The target is a Vibrio protein annotated as "Transposase and inactivated derivatives".

Target sequence: MGLDNVDVWFQDEARFGQQNTTTRLWAERGSRPRVVKQQQFEYAYLFGSVCPARGIGEAMVVPWVNKNIMVEHLKQLSAVTEKGRHAVVIMDGAGWHTNDIAEPFDNVSIIKLPPYSPELNPIEQVWSWLRQHSLANQSFADYENIVSKVCRAWNSFLECSARVRQMCSRRWIDLTS

Starting binder sequence: QIDLNRPLTDEEFREYVRQQIQEFIDSGRIPKDADAVYAPQEFTEEDKEWYRKNGWNIRNLPQ

Folding the sequences together gives this model.
């Protein structure tokens, strides 16, 4: 199996959610009205990967991030990789992104992004697209609403495989030349 | 020689990735033959339930 049979995936995690501010007008007899503001934080995490050459992606939305969740995400990539092909997943070098997370999968291998080159991972452009085109100017009612809207945004991004290829492909990703 | 202590150009990154893949091929992690048998991980019903409880992106769940 040469380079022609390798699918290159770019992976990252993103956080979505909001700091909620609640304003309540409150007044007692004989007093001036008072505004009380409260802050609440509700977030969900998107584990997402894109394969620009195929114009596809895989993702999961979860309430936290850890090594076990990454292993489950790699299982998604293993399952969609065609017989005879190998998935090479490029991800950052965060402490729990250890090389052993791919050991359970015969058809998955990890390449860590060099530490000073975050711009070489195109998935940040995917995050920008999600925030600008599907999630812009939205408030979230609760955690379940965050999950639903993020899942819908991700699926909307993937509806057009040409968009995935155009946004995420780079001349340098062609490993055969 | 690629210096990882500074930002890579696109060309340097491409070569870095090619070198890493070649190391996987040389070590046997990536099979040399196109007809090599892979056994992708299969989702069990337990896996599917875990994903649903934890915010799975349903569009990408295997059938």
């Amino acid at each position: 199996m040469g380079l022609d049979n390798v699918d290159v995936w770019f992976q990252d995690e993103a956080r979505f959610g909001q700091q909620n501010t609640t304003t309540r007008l409150w007044a007692e007899r004989g007093s001036r009205p008072r505004v009380v503001k409260q802050q609440q934080f509700e977030y969900a995490y998107l584990f997402g990967s894109v394969c620009p050459a195929r114009g596809i992606g895989e993702a999961m939305v979860v309430p936290w991030v850890n090594k076990n969740i990454m292993v489950e995400h790699l299982k998604q990539l293993s399952a969609v990789t065609e017989k005879g092909r190998h998935a090479v997943v490029i991800m950052d070098g965060a402490g729990w992104h250890t090389n052993d997370i791919a050991e359970p999968f015969d058809n998955v291998s990890i390449i860590k992004l060099p530490p000073y080159s975050p711009e070489l991972n195109p998935i940040e452009q995917v995050w920008s697209w999600l925030r600008q085109h599907s999630l812009a100017n939205q408030s979230f009612a609760d955690y379940e609403n965050i999950v639903s809207k993020v899942c819908r945004a991700w699926n909307s991004f993937l509806e057009c495989s040409a968009r995935v290829r155009q946004m995420c492909s780079r001349r340098w990703i062609d490993l055969t030349s | 020689q690629i210096d990882l202590n500074r930002p890579l150009t696109d060309e340097e990154f491409r070569e870095y990735v090619r070198q890493q893949i070649q190391e996987f091929i040389d070590s046997g992690r990536i099979p040399k033959d196109a007809d090599a048998v892979y056994a992708p991980q299969e989702f069990t019903e337990e896996d599917k339930e875990w994903y649903r409880k934890n915010g799975w992106n349903i569009r990408n769940l295997p059938q």

All structures and effects on binding described here are computational predictions, not measurements.

## Variant 1: Phe24Pro

Phe24Pro replaces a ring in the binder's first helix that rests against target Ser109, Ile110 and Ile111. According to the structural model, the replacement greatly decreases binding, and the starting design remains the incumbent, the best design so far. The variant cannot be placed reliably on the target. Proline probably distorts the helix as well as removing the aromatic contact.

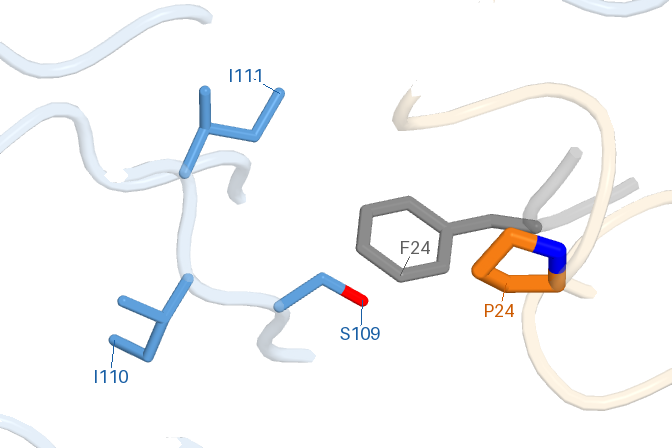
Phe24Pro beside target Ser109, Ile110 and Ile111, with the old side chain gray, the new one orange and target residues blue. The close-ups each come from a single predicted structure, whose polar contacts are dashed; the text goes by what most predictions agree on, which may be fewer bonds.

## Variant 2: Ala34Glu, Phe43Trp, Arg59Glu

In the incumbent, Ala34 grazes target Asn5 and Gly84, Phe43 lies on target Lys75, Gln76 and Ala79, and Arg59 meets target Asn155. If these replacements are made, the binder is expected to bind about equally well, so they are not kept. Trp43 retains target Gln76 and Ala79, while neither glutamate finds a lasting partner. Gains elsewhere, including a hydrogen bond from binder Asp33 to target Asn5, may offset the losses.

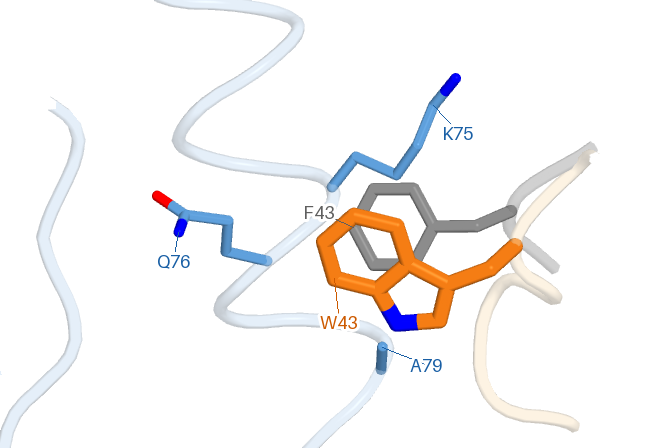
Phe43Trp with target Lys75, Gln76 and Ala79.

## Variant 3: Phe13Thr, Tyr38Phe, Tyr51Phe

Binder Phe13, in the first helix, sits among target Ile90, Leu113, Pro114, Leu120 and Trp172, while binder Tyr38 and Tyr51 hydrogen-bond to target His86 and Glu72, respectively. Swapped into the incumbent, these replacements severely impair predicted binding. No dependable arrangement of the complex emerges. Taking a ring out of a hydrophobic pocket is a plausible cause, but its effect cannot be separated from the loss of the tyrosine hydroxyls.

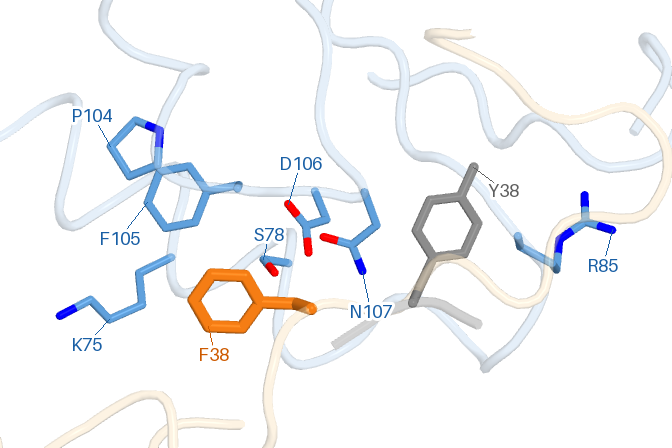
Tyr38Phe, superimposed on the earlier design's pose, near target Arg85, Phe105, Asp106 and Asn107.

## Variant 4: Phe13Trp

Phe13Trp alone enlarges the binder ring that occupies the pocket around target Ile90, Leu113, Leu120 and Trp172. Set against the incumbent, the variant is predicted to bind more weakly. Its position on the target is uncertain, so new contacts cannot be assigned. Since tryptophan is still hydrophobic and aromatic, the likely difficulty is its size or shape.

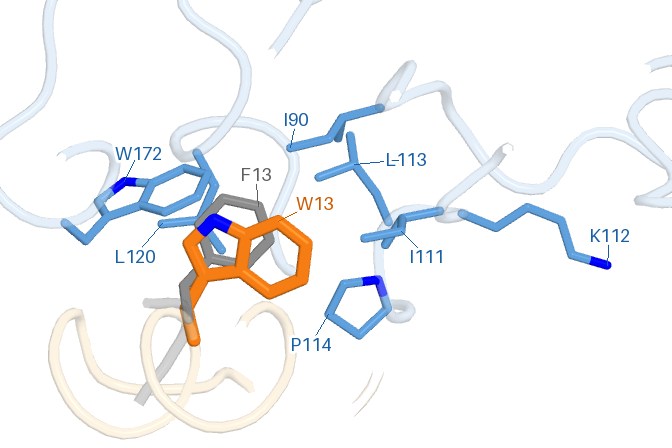
Phe13Trp among target Ile90, Leu113, Pro114, Leu120 and Trp172.

## Variant 5: Ala34Pro

Ala34Pro alters a binder loop residue that only brushes target Asn5 and Gly84. As a variant of the incumbent, it is computed to be a stronger binder, and it becomes the new incumbent. Pro34 rests on target Met1. Farther along, binder Ile58 reaches target Gln76, and binder Arg59 pairs its backbone with that of target Ala59, although binder Trp50 leaves target Glu72. Proline restricts backbone rotation and may hold this loop in a favorable shape.

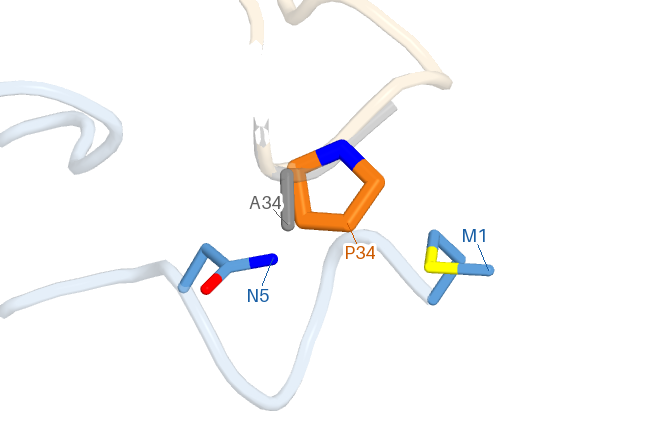
Ala34Pro with target Met1 and Asn5.

## Variant 6: Val17Leu, Tyr38Thr, Asn60Phe

Binder Val17 touches target Leu175, Tyr38 lies along target Gly84 to His86 and Asn107, and Asn60 skims target Gly57, Glu58 and Asn155. In predicted binding, the variant is probably indistinguishable from the incumbent, which stays. Leu17 adds target Ile90 and Ile111, Thr38 hydrogen-bonds to target Asp106, and Phe60 covers target Met60 and Gln76. These gains may be cancelled as binder Trp56 leaves target Met60 and Val62 and binder Asn57 loses its backbone bond to target Val61.

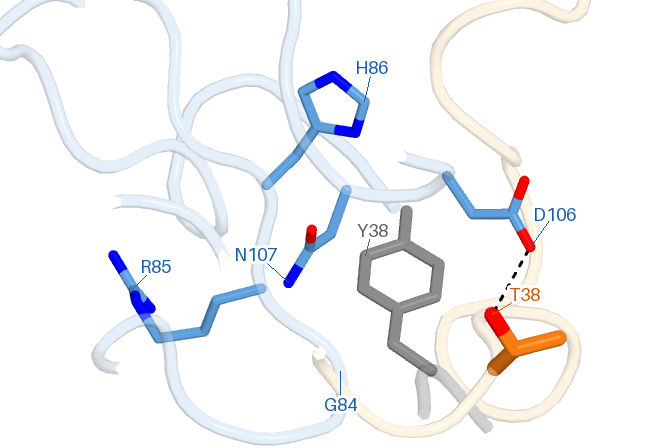
Tyr38Thr beside target Gly84, Arg85, His86, Asp106 and Asn107.

## Variant 7: Ile21Arg

Ile21Arg changes a first-helix residue nestled against target Leu3, Val6 and Val88. The structural model indicates a large decrease in binding and settles on no trustworthy complex. This patch of the target is aliphatic, so arginine would probably have to bury its charge without a compensating partner.

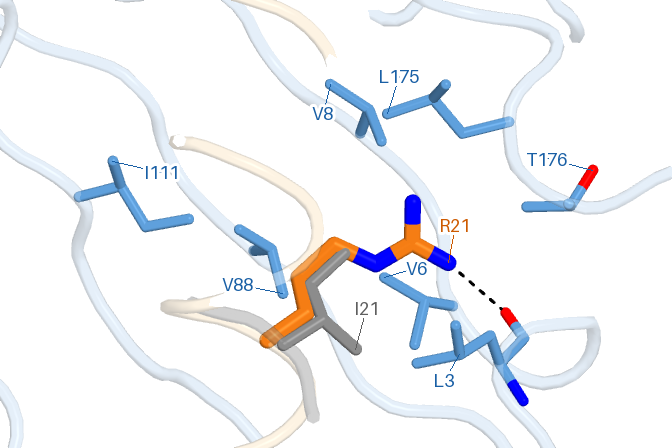
Ile21Arg among target Leu3, Val6, Val8, Val88 and Leu175.

## Variant 8: Leu8Asp, Phe13Glu, Trp56Phe

Binder Leu8 touches target Pro114 and bonds through its backbone to target Ser117. Binder Phe13 fills its pocket, and Trp56 covers target Met60, Val62, Ile69 and Glu72. If these replacements are made, the binder is expected to bind far worse. The bound geometry is unresolved. Placing carboxylates against nonpolar surface is the likeliest explanation, although no single replacement can be blamed.

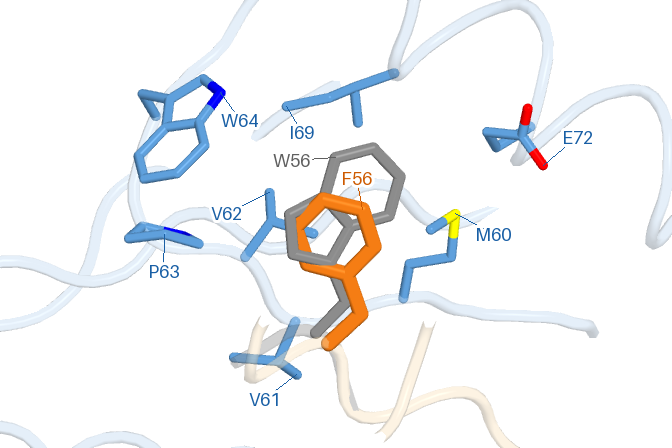
Trp56Phe with target Met60, Val62, Ile69 and Glu72.

## Variant 9: Phe13Leu

Phe13Leu puts a smaller hydrophobic group where the binder contacts target Phe10, Ile90, Leu113, Pro114, Leu120 and Trp172. Introduced into the incumbent, it impairs modelled binding. Leu13 reaches only target Leu120 and Trp172, and the backbone bond from binder Leu8 to target Ser117 disappears. Together with the tryptophan result, this suggests a pocket that selects for the dimensions of phenylalanine as well as for hydrophobicity.

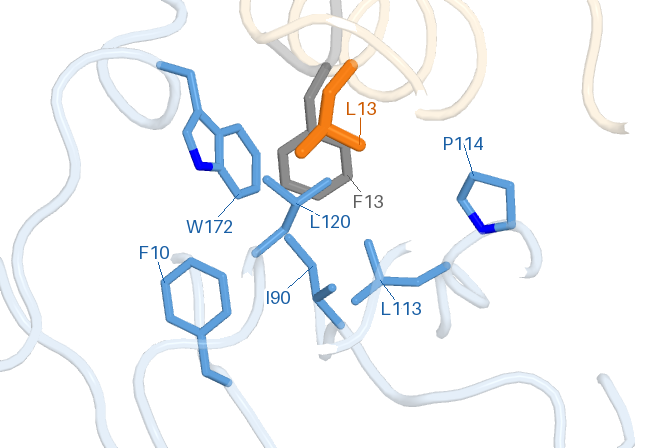
Phe13Leu among target Phe10, Ile90, Leu113, Pro114, Leu120 and Trp172.

## Variant 10: Arg29Phe

Arg29Phe replaces a binder loop residue that hydrogen-bonds to target Ser109 and to the backbone of target Ala102, Phe105 and Val108. Compared with the incumbent, the variant has weaker predicted binding. Phe29 makes only glancing contact with target His86 and Ser109. Backbone carbonyls need hydrogen-bond donors, which probably explains why a phenyl ring cannot stand in for the guanidinium group.

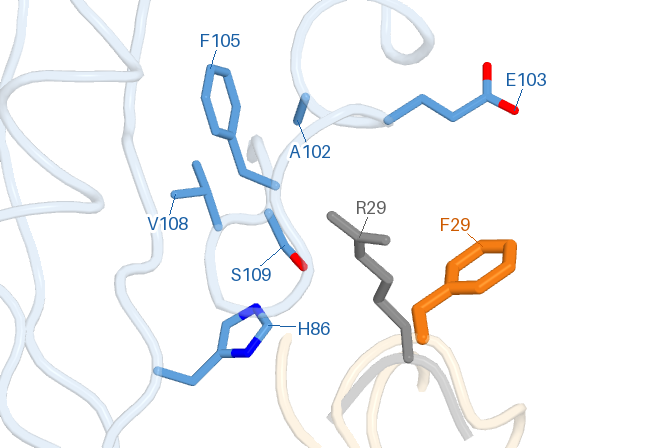
Arg29Phe near target His86, Ala102, Phe105, Val108 and Ser109.

## Variant 11: Phe43Tyr

Phe43Tyr adds a hydroxyl to a binder loop ring lying on Lys75 and Gln76 of a target helix. The variant is predicted to be about as effective a binder as the incumbent and is not adopted. Tyr43 contacts target Gln76 and Ala79, and binder Trp50 regains target Glu72. As the earlier variant containing Trp43 also suggests, this surface seems to accept different aromatic rings.

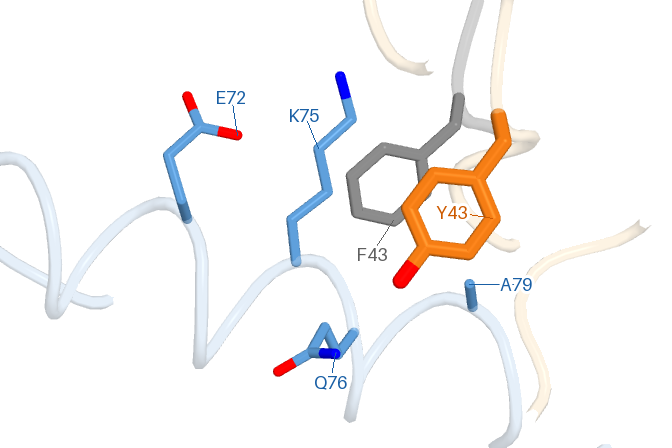
Phe43Tyr with target Glu72, Lys75, Gln76 and Ala79.

## Variant 12: Leu8Val

Leu8Val shortens the binder loop residue that leans on target Pro114 and makes a backbone hydrogen bond to target Ser117. The prediction marks this variant as probably a looser binder than the incumbent. Val8 keeps these interactions, so its own contacts do not explain the result. However, binder Tyr16 loses target Lys112 and Pro114, hinting that the shorter, β-branched side chain disturbs the seating of the adjacent helix.

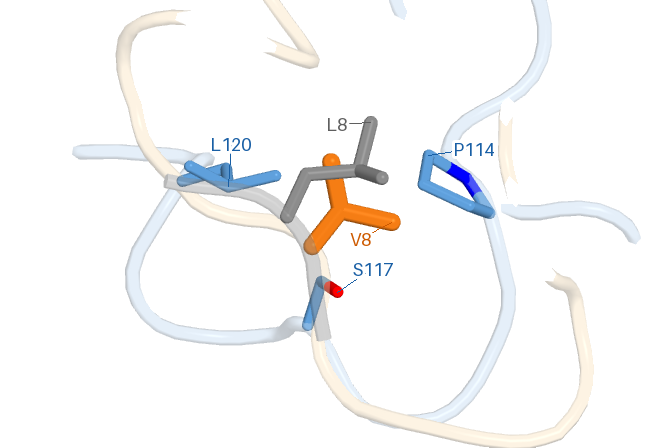
Leu8Val beside target Pro114, Ser117 and Leu120.

## Variant 13: Asn57Trp

Asn57Trp enlarges a residue in the binder's C-terminal loop that touches target Val147 and pairs backbone to backbone with target Val61. According to the structural model, it increases binding, and it joins Pro34 in the incumbent. Trp57 preserves the pairing while spreading over target Ala59, Met60, Val61, Val147, Cys151 and Asn155. Binder Gly55 and Arg59 also gain hydrogen bonds to target Tyr143 and Gly57, respectively. The indole appears to fill a largely nonpolar groove between a strand and a helix.

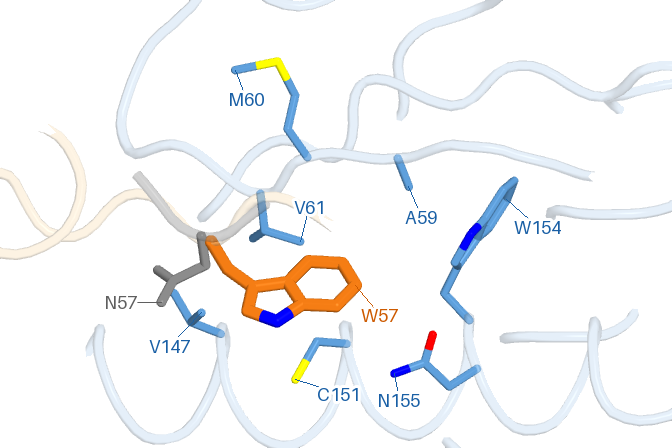
Asn57Trp among target Ala59, Met60, Val61, Val147, Cys151 and Asn155.

## Variant 14: Asn5Tyr, Gln20Gly, Tyr38Met

Binder Asn5 grazes target Tyr116, Gln20 rests on target Ile111, and Tyr38 now lies against target Asp106 and Asn107. With these replacements, the binder is expected to bind about equally well, and the incumbent stands. Tyr5 remains peripheral, Gly20 nearly loses target Ile111, and Met38 contacts target Gly84 to His86 and Asn107. Either these positions are permissive or their effects cancel.

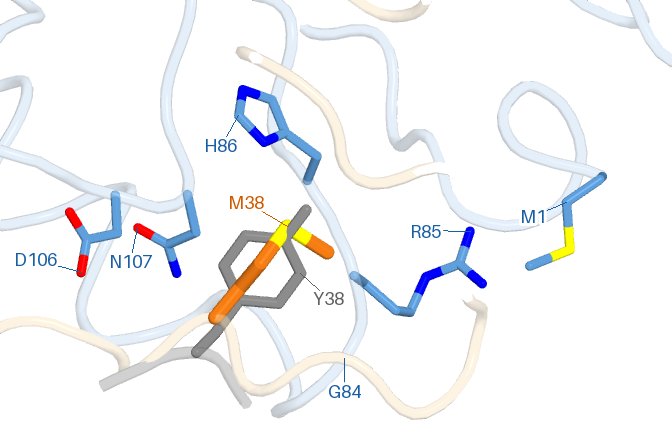
Tyr38Met near target Gly84, Arg85, His86, Asp106 and Asn107.

## Variant 15: Val37Met

Val37Met lengthens a binder loop residue that has no persistent contact with the target. Swapped into the incumbent, it does not appreciably alter computed binding and is set aside. Met37 reaches target His86, and binder Asp10 and Arg14 gain contacts with target Trp172. A flexible side chain at the rim may bury too little surface to matter.

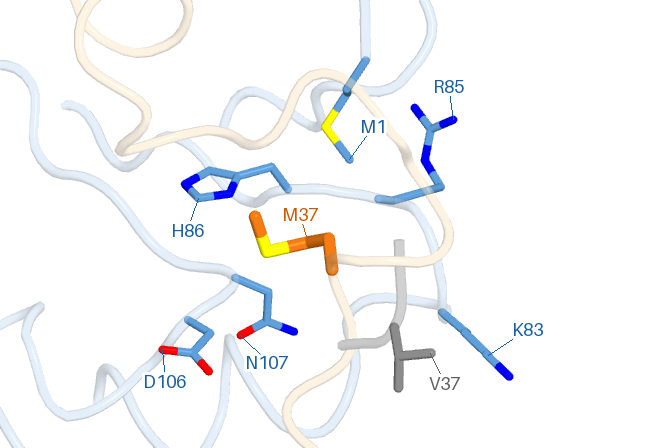
Val37Met with target Met1, Lys83, Arg85 and His86.

## Variant 16: Asp47Tyr

Asp47Tyr replaces a residue in the binder's second helix that forms a salt bridge with target Lys75. Relative to the incumbent, the variant is modelled as binding more weakly. Tyr47 lies against target Glu72 instead, and backbone bonds from binder Glu42 to target Lys75 and from binder Gly55 to target Tyr143 are lost. The new packing apparently cannot repay the loss of the charge pair and these bonds.

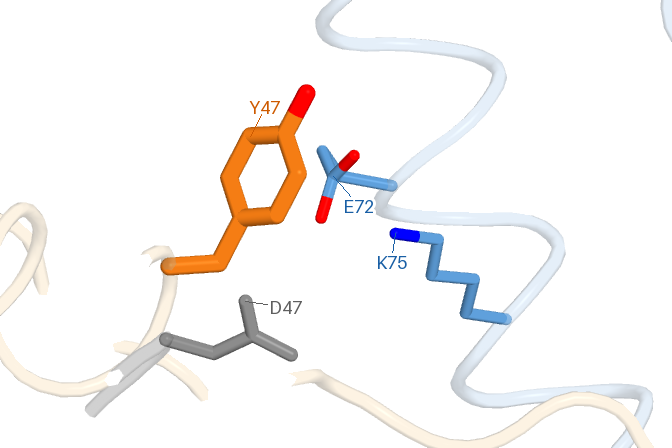
Asp47Tyr beside target Glu72 and Lys75.

## Variant 17: Phe24Leu

Phe24Leu exchanges the binder ring on target Ser109, Ile110 and Ile111 for an aliphatic group. The variant is predicted to be a roughly equally effective binder, leaving the incumbent in place. Leu24 retains only target Ser109, so the full aromatic contact seems dispensable. Because leucine suits a helix, this supports backbone disruption as the main problem with proline here.

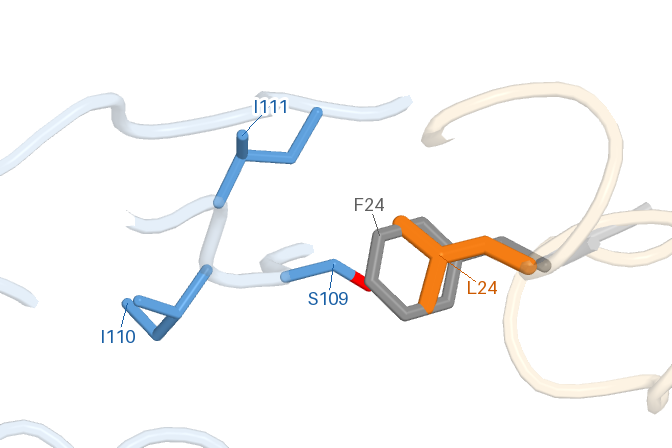
Phe24Leu with target Ser109, Ile110 and Ile111.

## Variant 18: Gln41Ile

Gln41Ile places a nonpolar side chain where a binder loop meets target Ser78 and Phe105. Its computed binding is probably indistinguishable from the incumbent's, and it is not carried forward. Ile41 keeps those partners and adds target Lys75 and Ala79. As with Val37Met, broader contact brings no evident benefit, perhaps because the site is partly exposed.

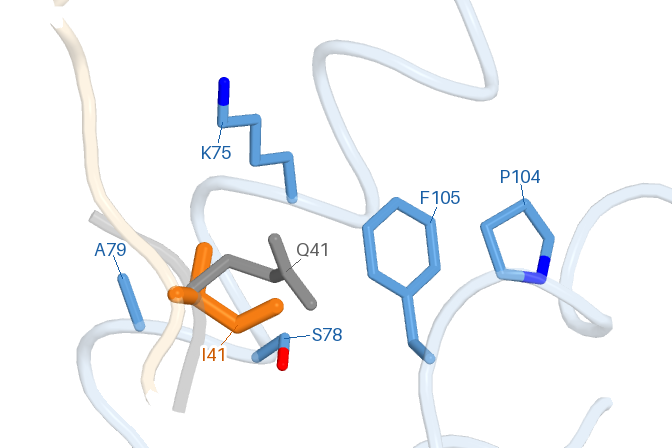
Gln41Ile among target Lys75, Ser78, Ala79 and Phe105.

## Variant 19: Arg6Lys, Gln20Glu, Asn60Gly

Binder Arg6 skims target Tyr116 and Ser117, Gln20 rests on target Ile111, and Asn60 touches and hydrogen-bonds to target Glu58. According to the structural model, the replacements together increase binding, and all are kept. Lys6 remains marginal, Glu20 still meets target Ile111, and Gly60 has no stable partner. The contacts do not explain the gain. Altered charge or backbone freedom might contribute, but no individual replacement can be credited.

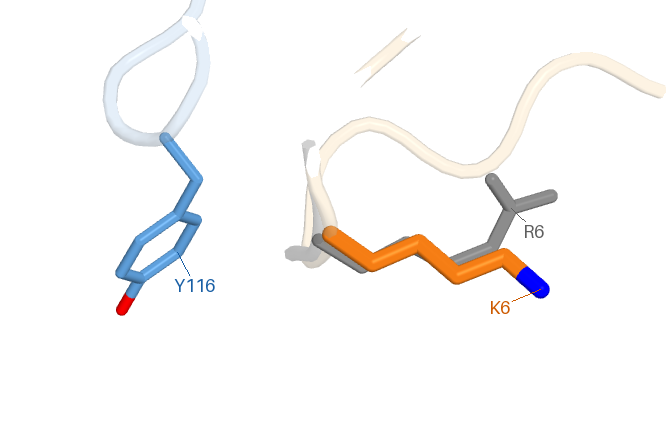
Arg6Lys beside target Tyr116.

## What the target asks of a binder

The best design overall carries Arg6Lys, Gln20Glu, Ala34Pro, Asn57Trp and Asn60Gly. It is predicted to bind far better than the starting design, with a confidently modelled interface.

Final binder sequence: QIDLNKPLTDEEFREYVRQEIQEFIDSGRIPKDPDAVYAPQEFTEEDKEWYRKNGWWIRGLPQ

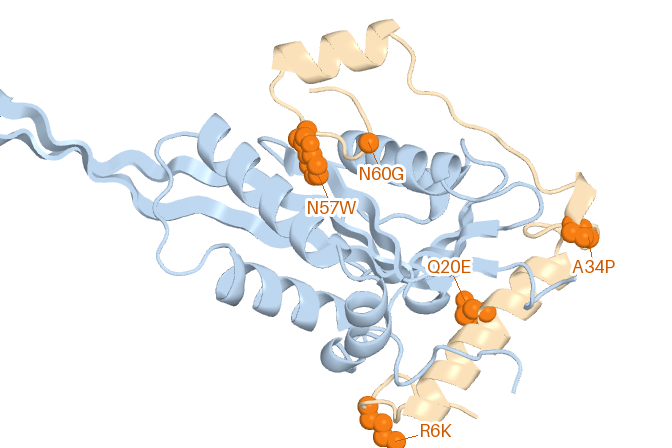
The whole final complex, with the target pale blue, the binder pale orange and side chains that differ from the start as orange spheres.

The predictions favor an unbroken first helix with a closely fitted hydrophobic face. Binder position 13 prefers phenylalanine to leucine or tryptophan in the pocket around target Leu113, Leu120 and Trp172. Isoleucine suits binder position 21 against target Leu3, Val6 and Val88, and leucine outperforms valine at binder position 8, beside target Pro114. In the binder's later loops, the predictions favor proline at 34 and tryptophan at 57, the latter combining burial near target Val147 and Cys151 with backbone pairing to target Val61.

Among the binder's polar residues, the predictions support an acidic side chain at 47, opposite target Lys75, and arginine over phenylalanine at 29, although that arginine's hydrogen bonds are not evident in the final complex. Lys6, Glu20 and Gly60 are supported only as a set. Binder positions 24, 37, 41 and 43 tolerate some hydrophobic or aromatic exchanges without predicted gain. The changes to avoid are proline within the first helix, charge against the nonpolar patches, a resized side chain at position 13, and aromatic rings in place of well-paired charged residues.